The binder covered a helix of the JAB domain-containing protein from Pedobacter heparinus, the loop leading into that helix, and the target's C-terminal loop. This surface mixed hydrophobic side chains with exposed backbone groups. All structures and outcomes here are model-based predictions, untested by experiment.

Target: MIKEVIGHQKTAGCWILLFDNTSLLKHKQKLGTTPTGFGDPRNVLQLSLQHQCLSMVLVSHSLTPYTASRTDLIYNLNLIAAANNISICLLDHIVTYPEGYYSYRDNGLLTYMRN

Starting design, a 94-residue minibinder: MKKKKRFLQYAEITVSESEGEDLGTTLTGNFRGYLLIIDEDGNVTEKSVDFTIIEKVPATDDLKELQKQIQKVLKKGEKKLKKLLKKLLKKLEQ

The predicted pose of the binder on its target:
């Protein structure tokens, strides 16, 4: 299902998927034309609040093979910190590319210790 | 007679990295906490605290180690922010 949503892209870009308190996908929106163009975490969280969603997935599509980056890791952690302040959860950051995908959660790079 | 004000808290938090002067990386955490005071008439007053945490850490190519380093800055800053907001709240309730 997620592969059907994110695996059909022909151009680079980034998207947000927003889920309500029953874990149903309520909103999908393209945020940028580059894989890293999500923008200020505050704007991303504003979208989640506007749609009354408590969780989100970041999706990027890269035209070339992807490996995890310091920039994306730091962005994810800043977004998690901001989201936890208002009880919104970042479930994963998934990067698709022509020959596969990368999941930050599956690679252990999306954990946040709140205490 | 027994009126009480309402208090709301929220925070703005950012961590960034930069090249360190020594053999490492500098992590900078910026923290700003807000305390909103809402009186019985609905008037809102805002108080805030802010601070920066600067940690010099060993440079690393290991993203799991970088994640751990950043999480330590976040945890330290969130703990300090909670303490400062609690102290501010106590002062306002006098």

Mutations always refer to the binder, and each candidate was made from, and compared with, the best design so far.

## Candidate 1: T60V

T60, in a binder loop, made a backbone hydrogen bond to target R70. T60V was judged likely to be detrimental to binding and was discarded. Valine kept that bond, but binder Q67 lost one to the target's T111 backbone, perhaps through a small shift in the pose.

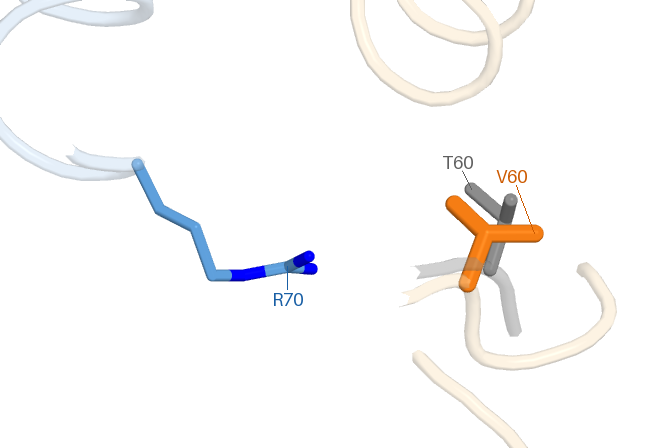
T60V beside target R70, with the old side chain gray, the new one orange and target residues blue. These views use one predicted model apiece and draw its polar contacts as dashes; only those that persist from model to model count as bonds in the text.

## Candidate 2: T60L+K64H

Alongside the same loop position, K64 in the binder's first helix rested against target L109. The predicted effect of T60L+K64H was negligible, and neither was kept. Leucine preserved the backbone bond, while histidine added a hydrogen bond to the target's N107 backbone without evident net benefit.

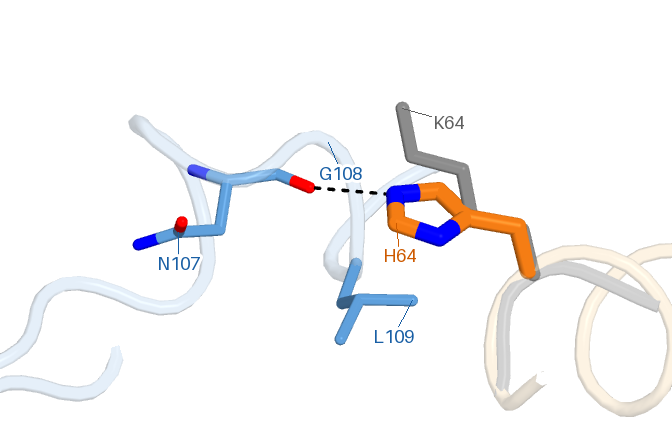
K64H with target N107, G108 and L109.

## Candidate 3: I13V+L66K

I13, on the binder's first strand, touched target A81, and helical L66 lay against target R70 and L73. The model estimated that I13V+L66K diminished binding. Valine still reached A81, but lysine brought a positive charge close to the target's arginine, making repulsion a plausible cause.

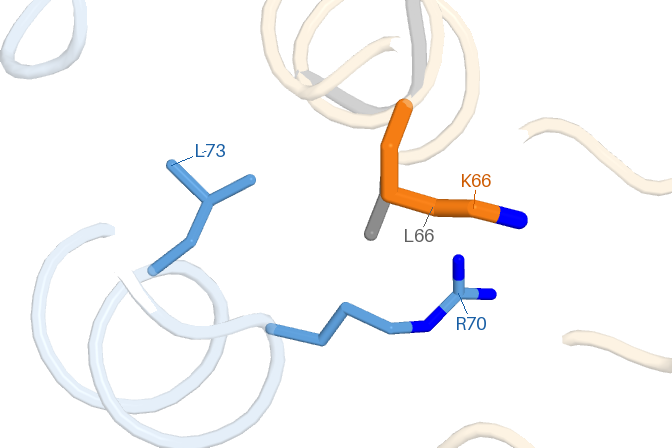
L66K with target R70 and L73.

## Candidate 4: T14S+E78K

Strand residue T14 grazed target N78, and helical E78 hydrogen-bonded to target Y112. In the calculations, T14S+E78K appeared neutral and was set aside. Lysine lost that bond and only brushed target A81, N84 and N85, suggesting that the bond was dispensable.

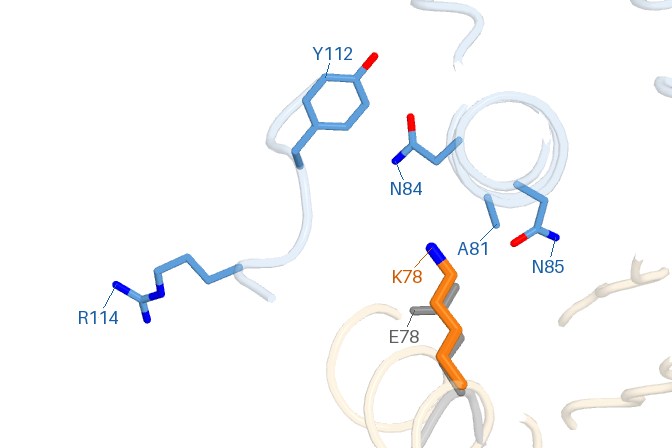
E78K with target A81, N84, N85 and Y112.

## Candidate 5: L23G+Q71N

L23, on the second strand, had no lasting target contact, while helical Q71 hydrogen-bonded to the target's T111 backbone. Predicted binding after L23G+Q71N was stronger, and both were carried forward. The shorter amide bonded to the backbone of target T111 and M113 and nestled against Y112 and M113. That fit may have helped, although a contribution from glycine could not be excluded.

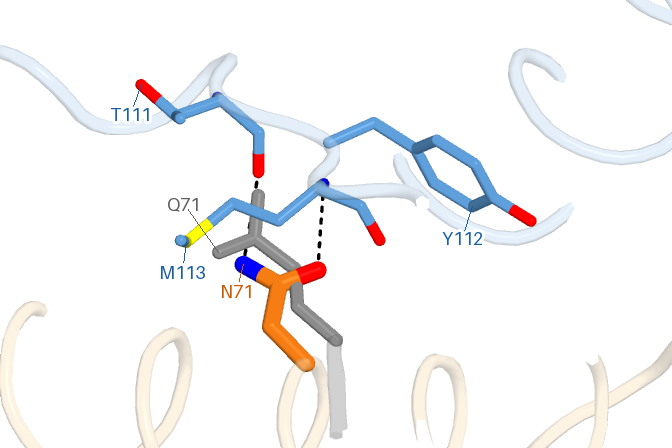
Q71N with target T111, Y112 and M113.

## Candidate 6: L63F

Helical L63 sat among target A68, S69, R70, L73 and L109. Relative to the best design so far, L63F was expected to harm binding. Phenylalanine reached the same residues, but binder A11 lost its backbone bond to target N85. The larger ring may have nudged the binder out of position.

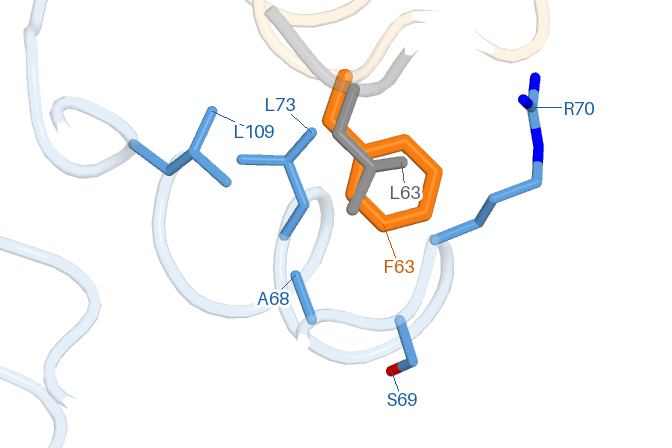
L63F among target A68, S69, R70, L73 and L109.

## Candidate 7: L63H+Q67Y

One turn beyond L63, binder Q67 touched target L73, L109 and T111 and hydrogen-bonded to the backbone of G108, L110 and T111. The prediction for L63H+Q67Y was highly unfavorable. The complex could not be modelled reliably, so the cause was uncertain. A polar ring replacing leucine and a bulky ring replacing the amide were both possible culprits.

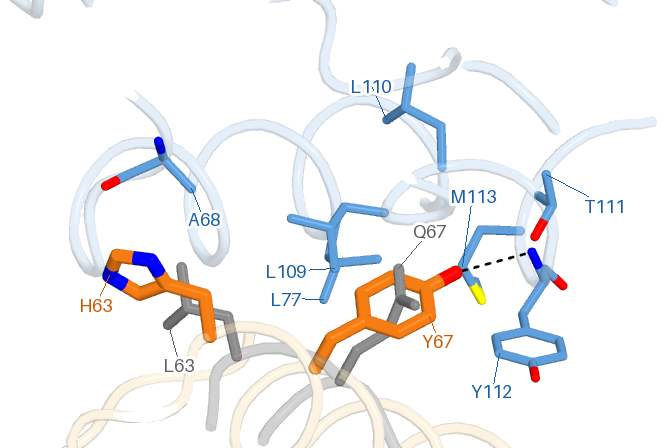
L63H+Q67Y near target A68, L109, T111 and Y112.

## Candidate 8: N71L

Binder N71 bonded to the backbone of target T111 and M113. The model estimated that N71L left binding essentially unchanged, and asparagine stayed. Leucine gave up those bonds but still touched target Y112, while binder Q67 gained a hydrogen bond to T111. Hydrogen bonding from position 71 therefore seemed replaceable.

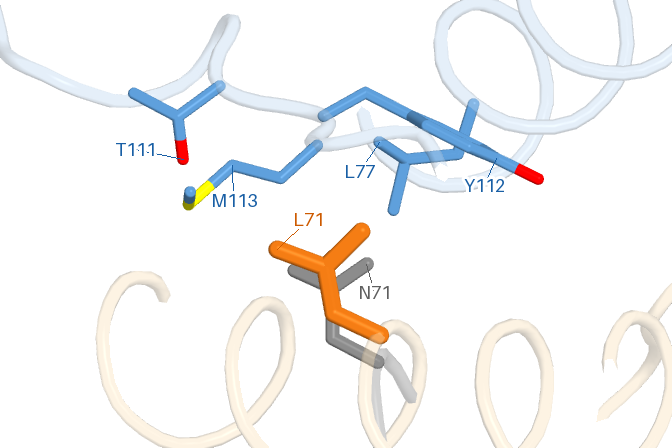
N71L with target T111, Y112 and M113.

## Candidate 9: L74F

Helical L74 rested against target Y112. In the calculations, L74F appeared to boost binding, and it joined the best design so far. The ring kept that contact and extended to target L77, N78 and A81, probably filling space between the target's helix and terminal loop that leucine had left open.

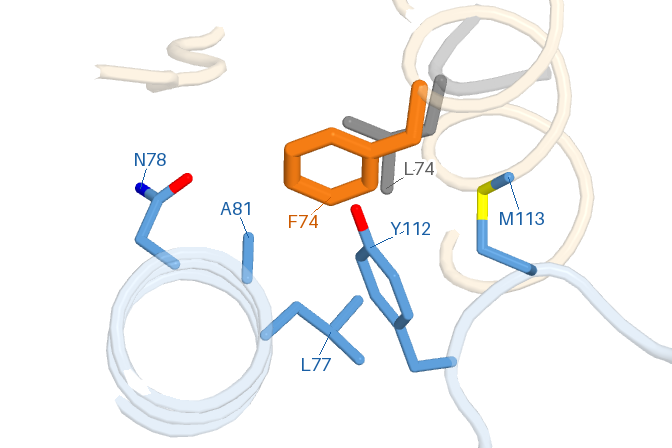
L74F with target L77, N78, A81 and Y112.

## Candidate 10: E17A+Q67E

Strand residue E17 formed a salt bridge with target R70 and touched I74, while binder Q67 bonded to the terminal loop's backbone. Predicted binding after E17A+Q67E was far weaker, and no trustworthy arrangement emerged. Alanine cannot form a salt bridge, and charged glutamate cannot donate hydrogen bonds to backbone carbonyls, so either could have been responsible.

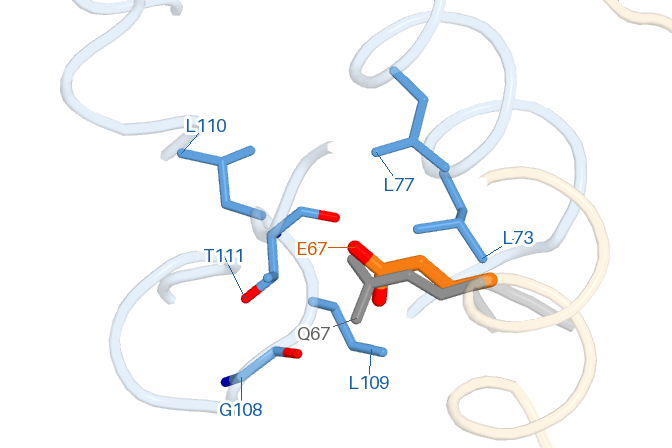
Q67E, overlaid on the earlier design's pose, near target G108, L110 and T111.

## Candidate 11: V15T+L66Q

Strand residue V15 made a backbone bond to target N78, and binder L66 covered target R70 and L73. V15T+L66Q was judged likely to be very detrimental to binding. Threonine kept the backbone bond and glutamine hydrogen-bonded to R70, but binder positions 63 and 66 both lost contact with target L73. The new bond apparently could not offset the added polarity.

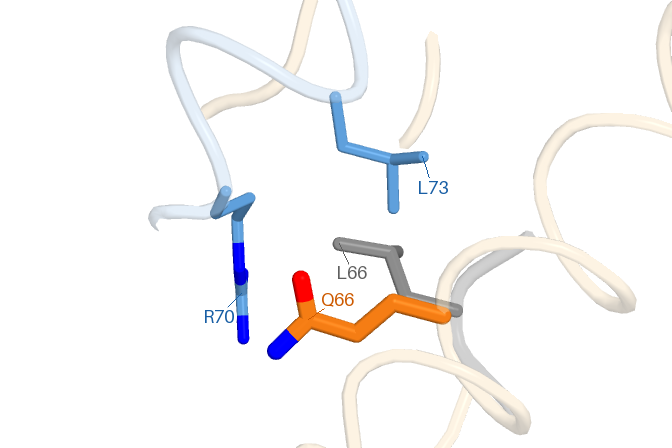
L66Q with target R70 and L73.

## Candidate 12: L63E+L66V

Both binder leucines lay against target R70 and L73. The computed effect of L63E+L66V was strongly unfavorable. Valine retained its neighbors, whereas glutamate touched only target A68 and L109. Placing a charge in a partly hydrophobic site was the likelier problem, though neither mutation was tried alone.

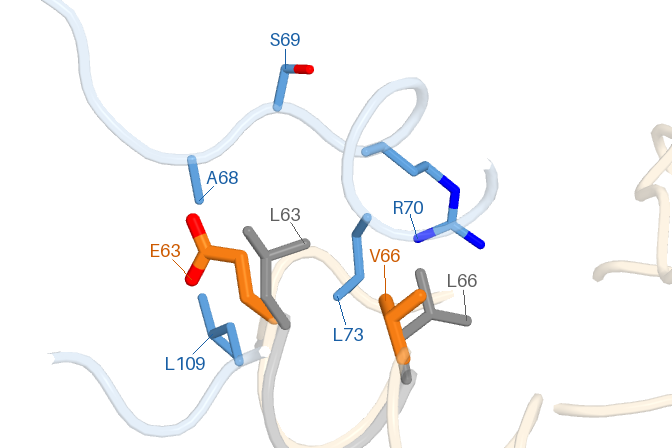
L63E+L66V with target A68, S69, R70, L73 and L109.

## Candidate 13: K68R+I70V

In the binder's helix, K68 skimmed target N115, and I70 touched target I74 and L77. The model estimated that K68R+I70V made little difference to binding, and neither was retained. Arginine found no stable partner and valine reached only L77, suggesting some tolerance for a smaller hydrophobic residue there.

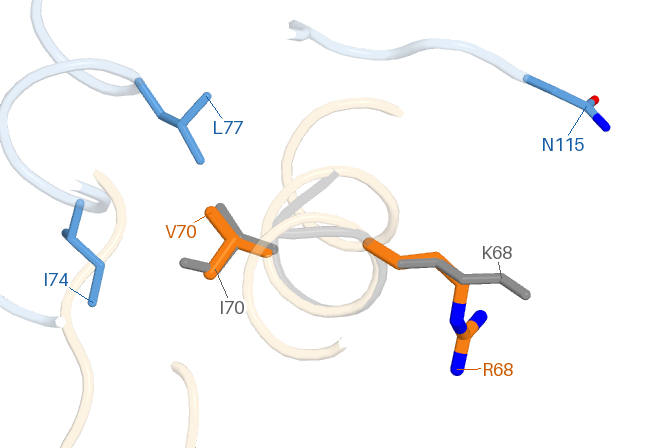
K68R+I70V near target I74, L77 and N115.

## Candidate 14: T14L+E78K

Binder T14 grazed target N78, while binder E78 bonded to Y112 and touched M113 of the target. In the calculations, T14L+E78K appeared neutral and was not adopted. Leucine settled against N78, and lysine kept both of glutamate's partners. The sign of the charge at binder position 78 again seemed unimportant.

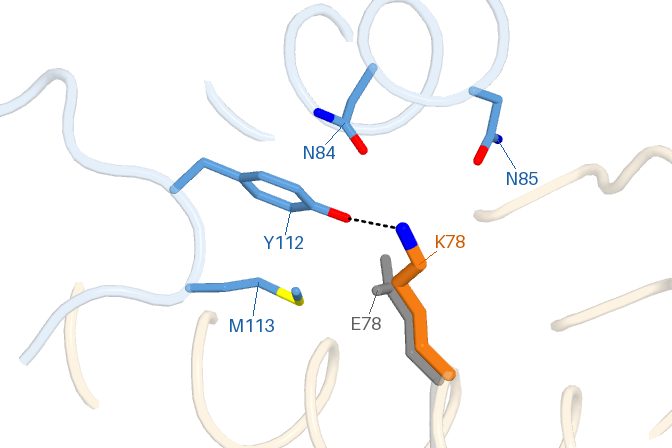
E78K with target N84, N85, Y112 and M113.

## Candidate 15: N71L+F74V

Binder N71 bonded to the terminal loop's backbone, and F74 spanned target L77, N78, A81 and Y112. Predicted binding after N71L+F74V was much weaker. Leucine touched target T111 and M113, and valine reached only M113. Because N71L alone had been neutral in an earlier design, losing the ring was the more probable cause.

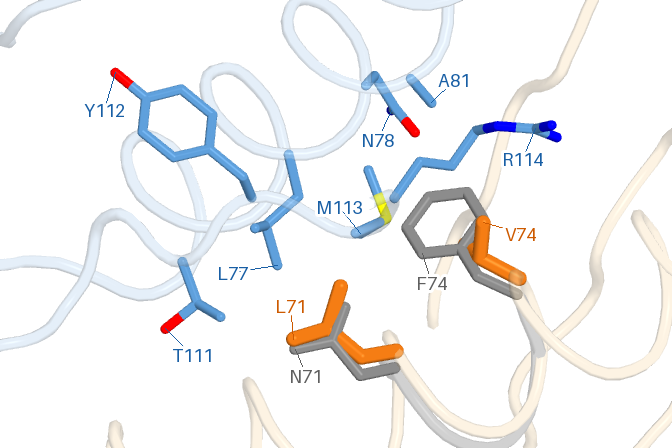
N71L+F74V with target L77, A81, Y112 and M113.

## Candidate 16: L8E+K64H

L8, on the first strand, made no sustained target contact, and binder K64 lay against target L109. L8E+K64H was judged likely to benefit binding, and both were kept. Histidine again added a bond to the target's N107 backbone, while glutamate made no lasting contact. Since K64H had brought no gain alongside T60L, that bond did not fully explain the result.

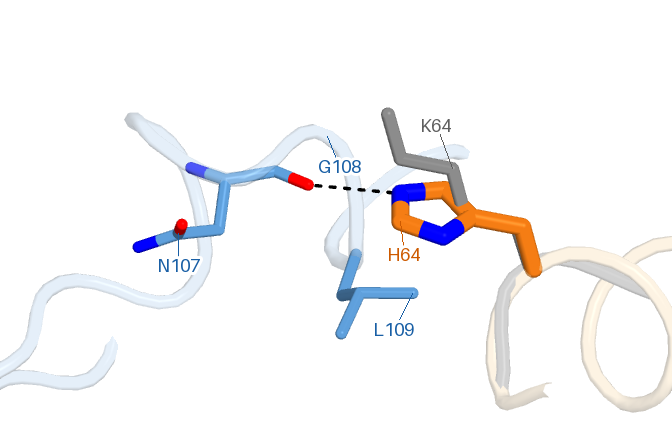
K64H beside target N107, G108 and L109.

## Candidate 17: E12Q+Q67T

Strand residue E12 had no regular target partner, whereas binder Q67 bonded to the backbone of target G108, L110 and T111. The prediction for E12Q+Q67T was unfavorable. The new glutamine brushed target R42, threonine touched only target L77, and binder N71 lost its bond to M113. Threonine was probably too short to hold the loop.

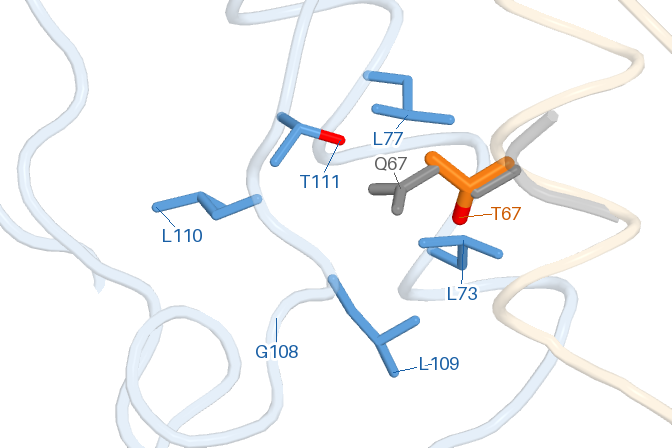
Q67T with target L77, G108, L110 and T111.

## Candidate 18: E17A+Q67N

Binder E17 paired with target R70, and Q67 held the terminal loop. The model estimated that E17A+Q67N greatly diminished binding. Alanine touched target I74 and made a backbone bond to N78, but the salt bridge was gone. Of glutamine's backbone bonds, asparagine kept only that to target G108. Both losses may have contributed.

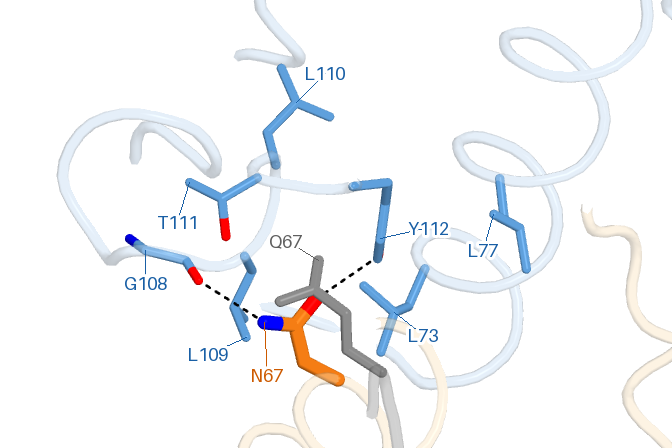
Q67N with target G108, L109, T111 and Y112.

## Candidate 19: T25A+Q67S

T25, on the second strand, lightly touched target R70, while binder Q67 bonded to the loop backbone. In the calculations, T25A+Q67S appeared to compromise binding. Alanine lost its faint contact, and serine touched only target L73. Insufficient reach at position 67 was again the likely explanation.

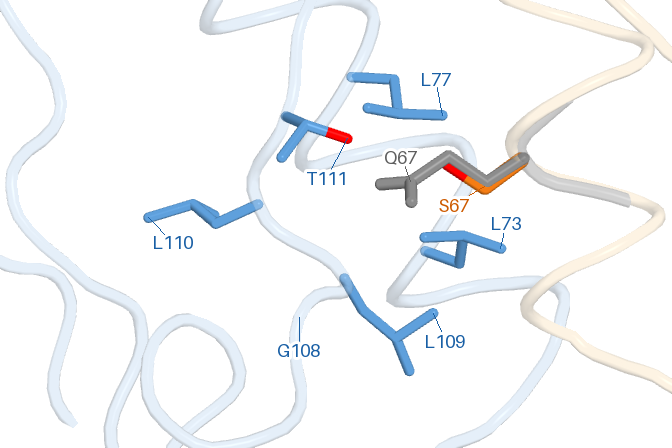
Q67S with target L73, G108, L110 and T111.

## What the target wants from a binder

The best design overall was candidate 16, which carried L8E+L23G+K64H+Q71N+L74F. It was predicted to bind far better than the start, with a confidently modelled interface.

Final design: MKKKKRFEQYAEITVSESEGEDGGTTLTGNFRGYLLIIDEDGNVTEKSVDFTIIEKVPATDDLHELQKQINKVFKKGEKKLKKLLKKLLKKLEQ

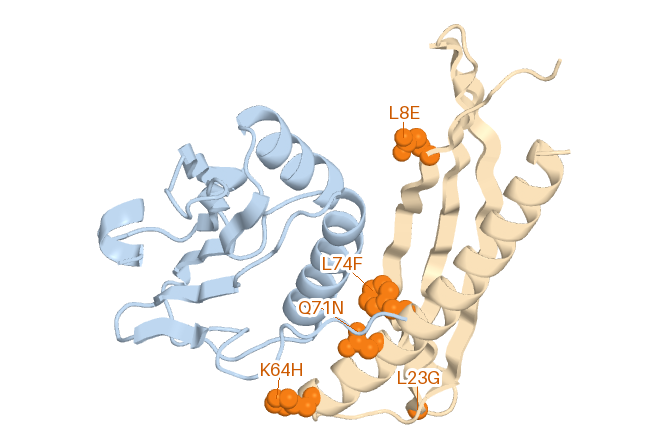
The final complex, with the target pale blue, the binder pale orange and side chains that differ from the start as orange spheres.

The predictions favored a binder helix with a hydrophobic face: leucines at 63 and 66 against target R70 and L73, a small or medium aliphatic residue at 70, and phenylalanine at 74 bridging target L77, A81 and Y112. They also favored glutamine at 67, long enough to hydrogen-bond to the terminal loop's backbone. Every candidate replacing it fared worse, although each carried a second mutation.

Beside the helix, the favored design kept backbone bonds from binder A11, V15 and T60, and the salt bridge from E17 to target R70. Histidine at 64 and asparagine at 71 suited the loop backbone without proving essential, and positions 14, 68 and 78 seemed permissive. The predictions argued against rings or charge at 63, lysine or glutamine at 66, shorter, charged or aromatic residues at 67, valine at 60 or 74, and removing the acid at 17.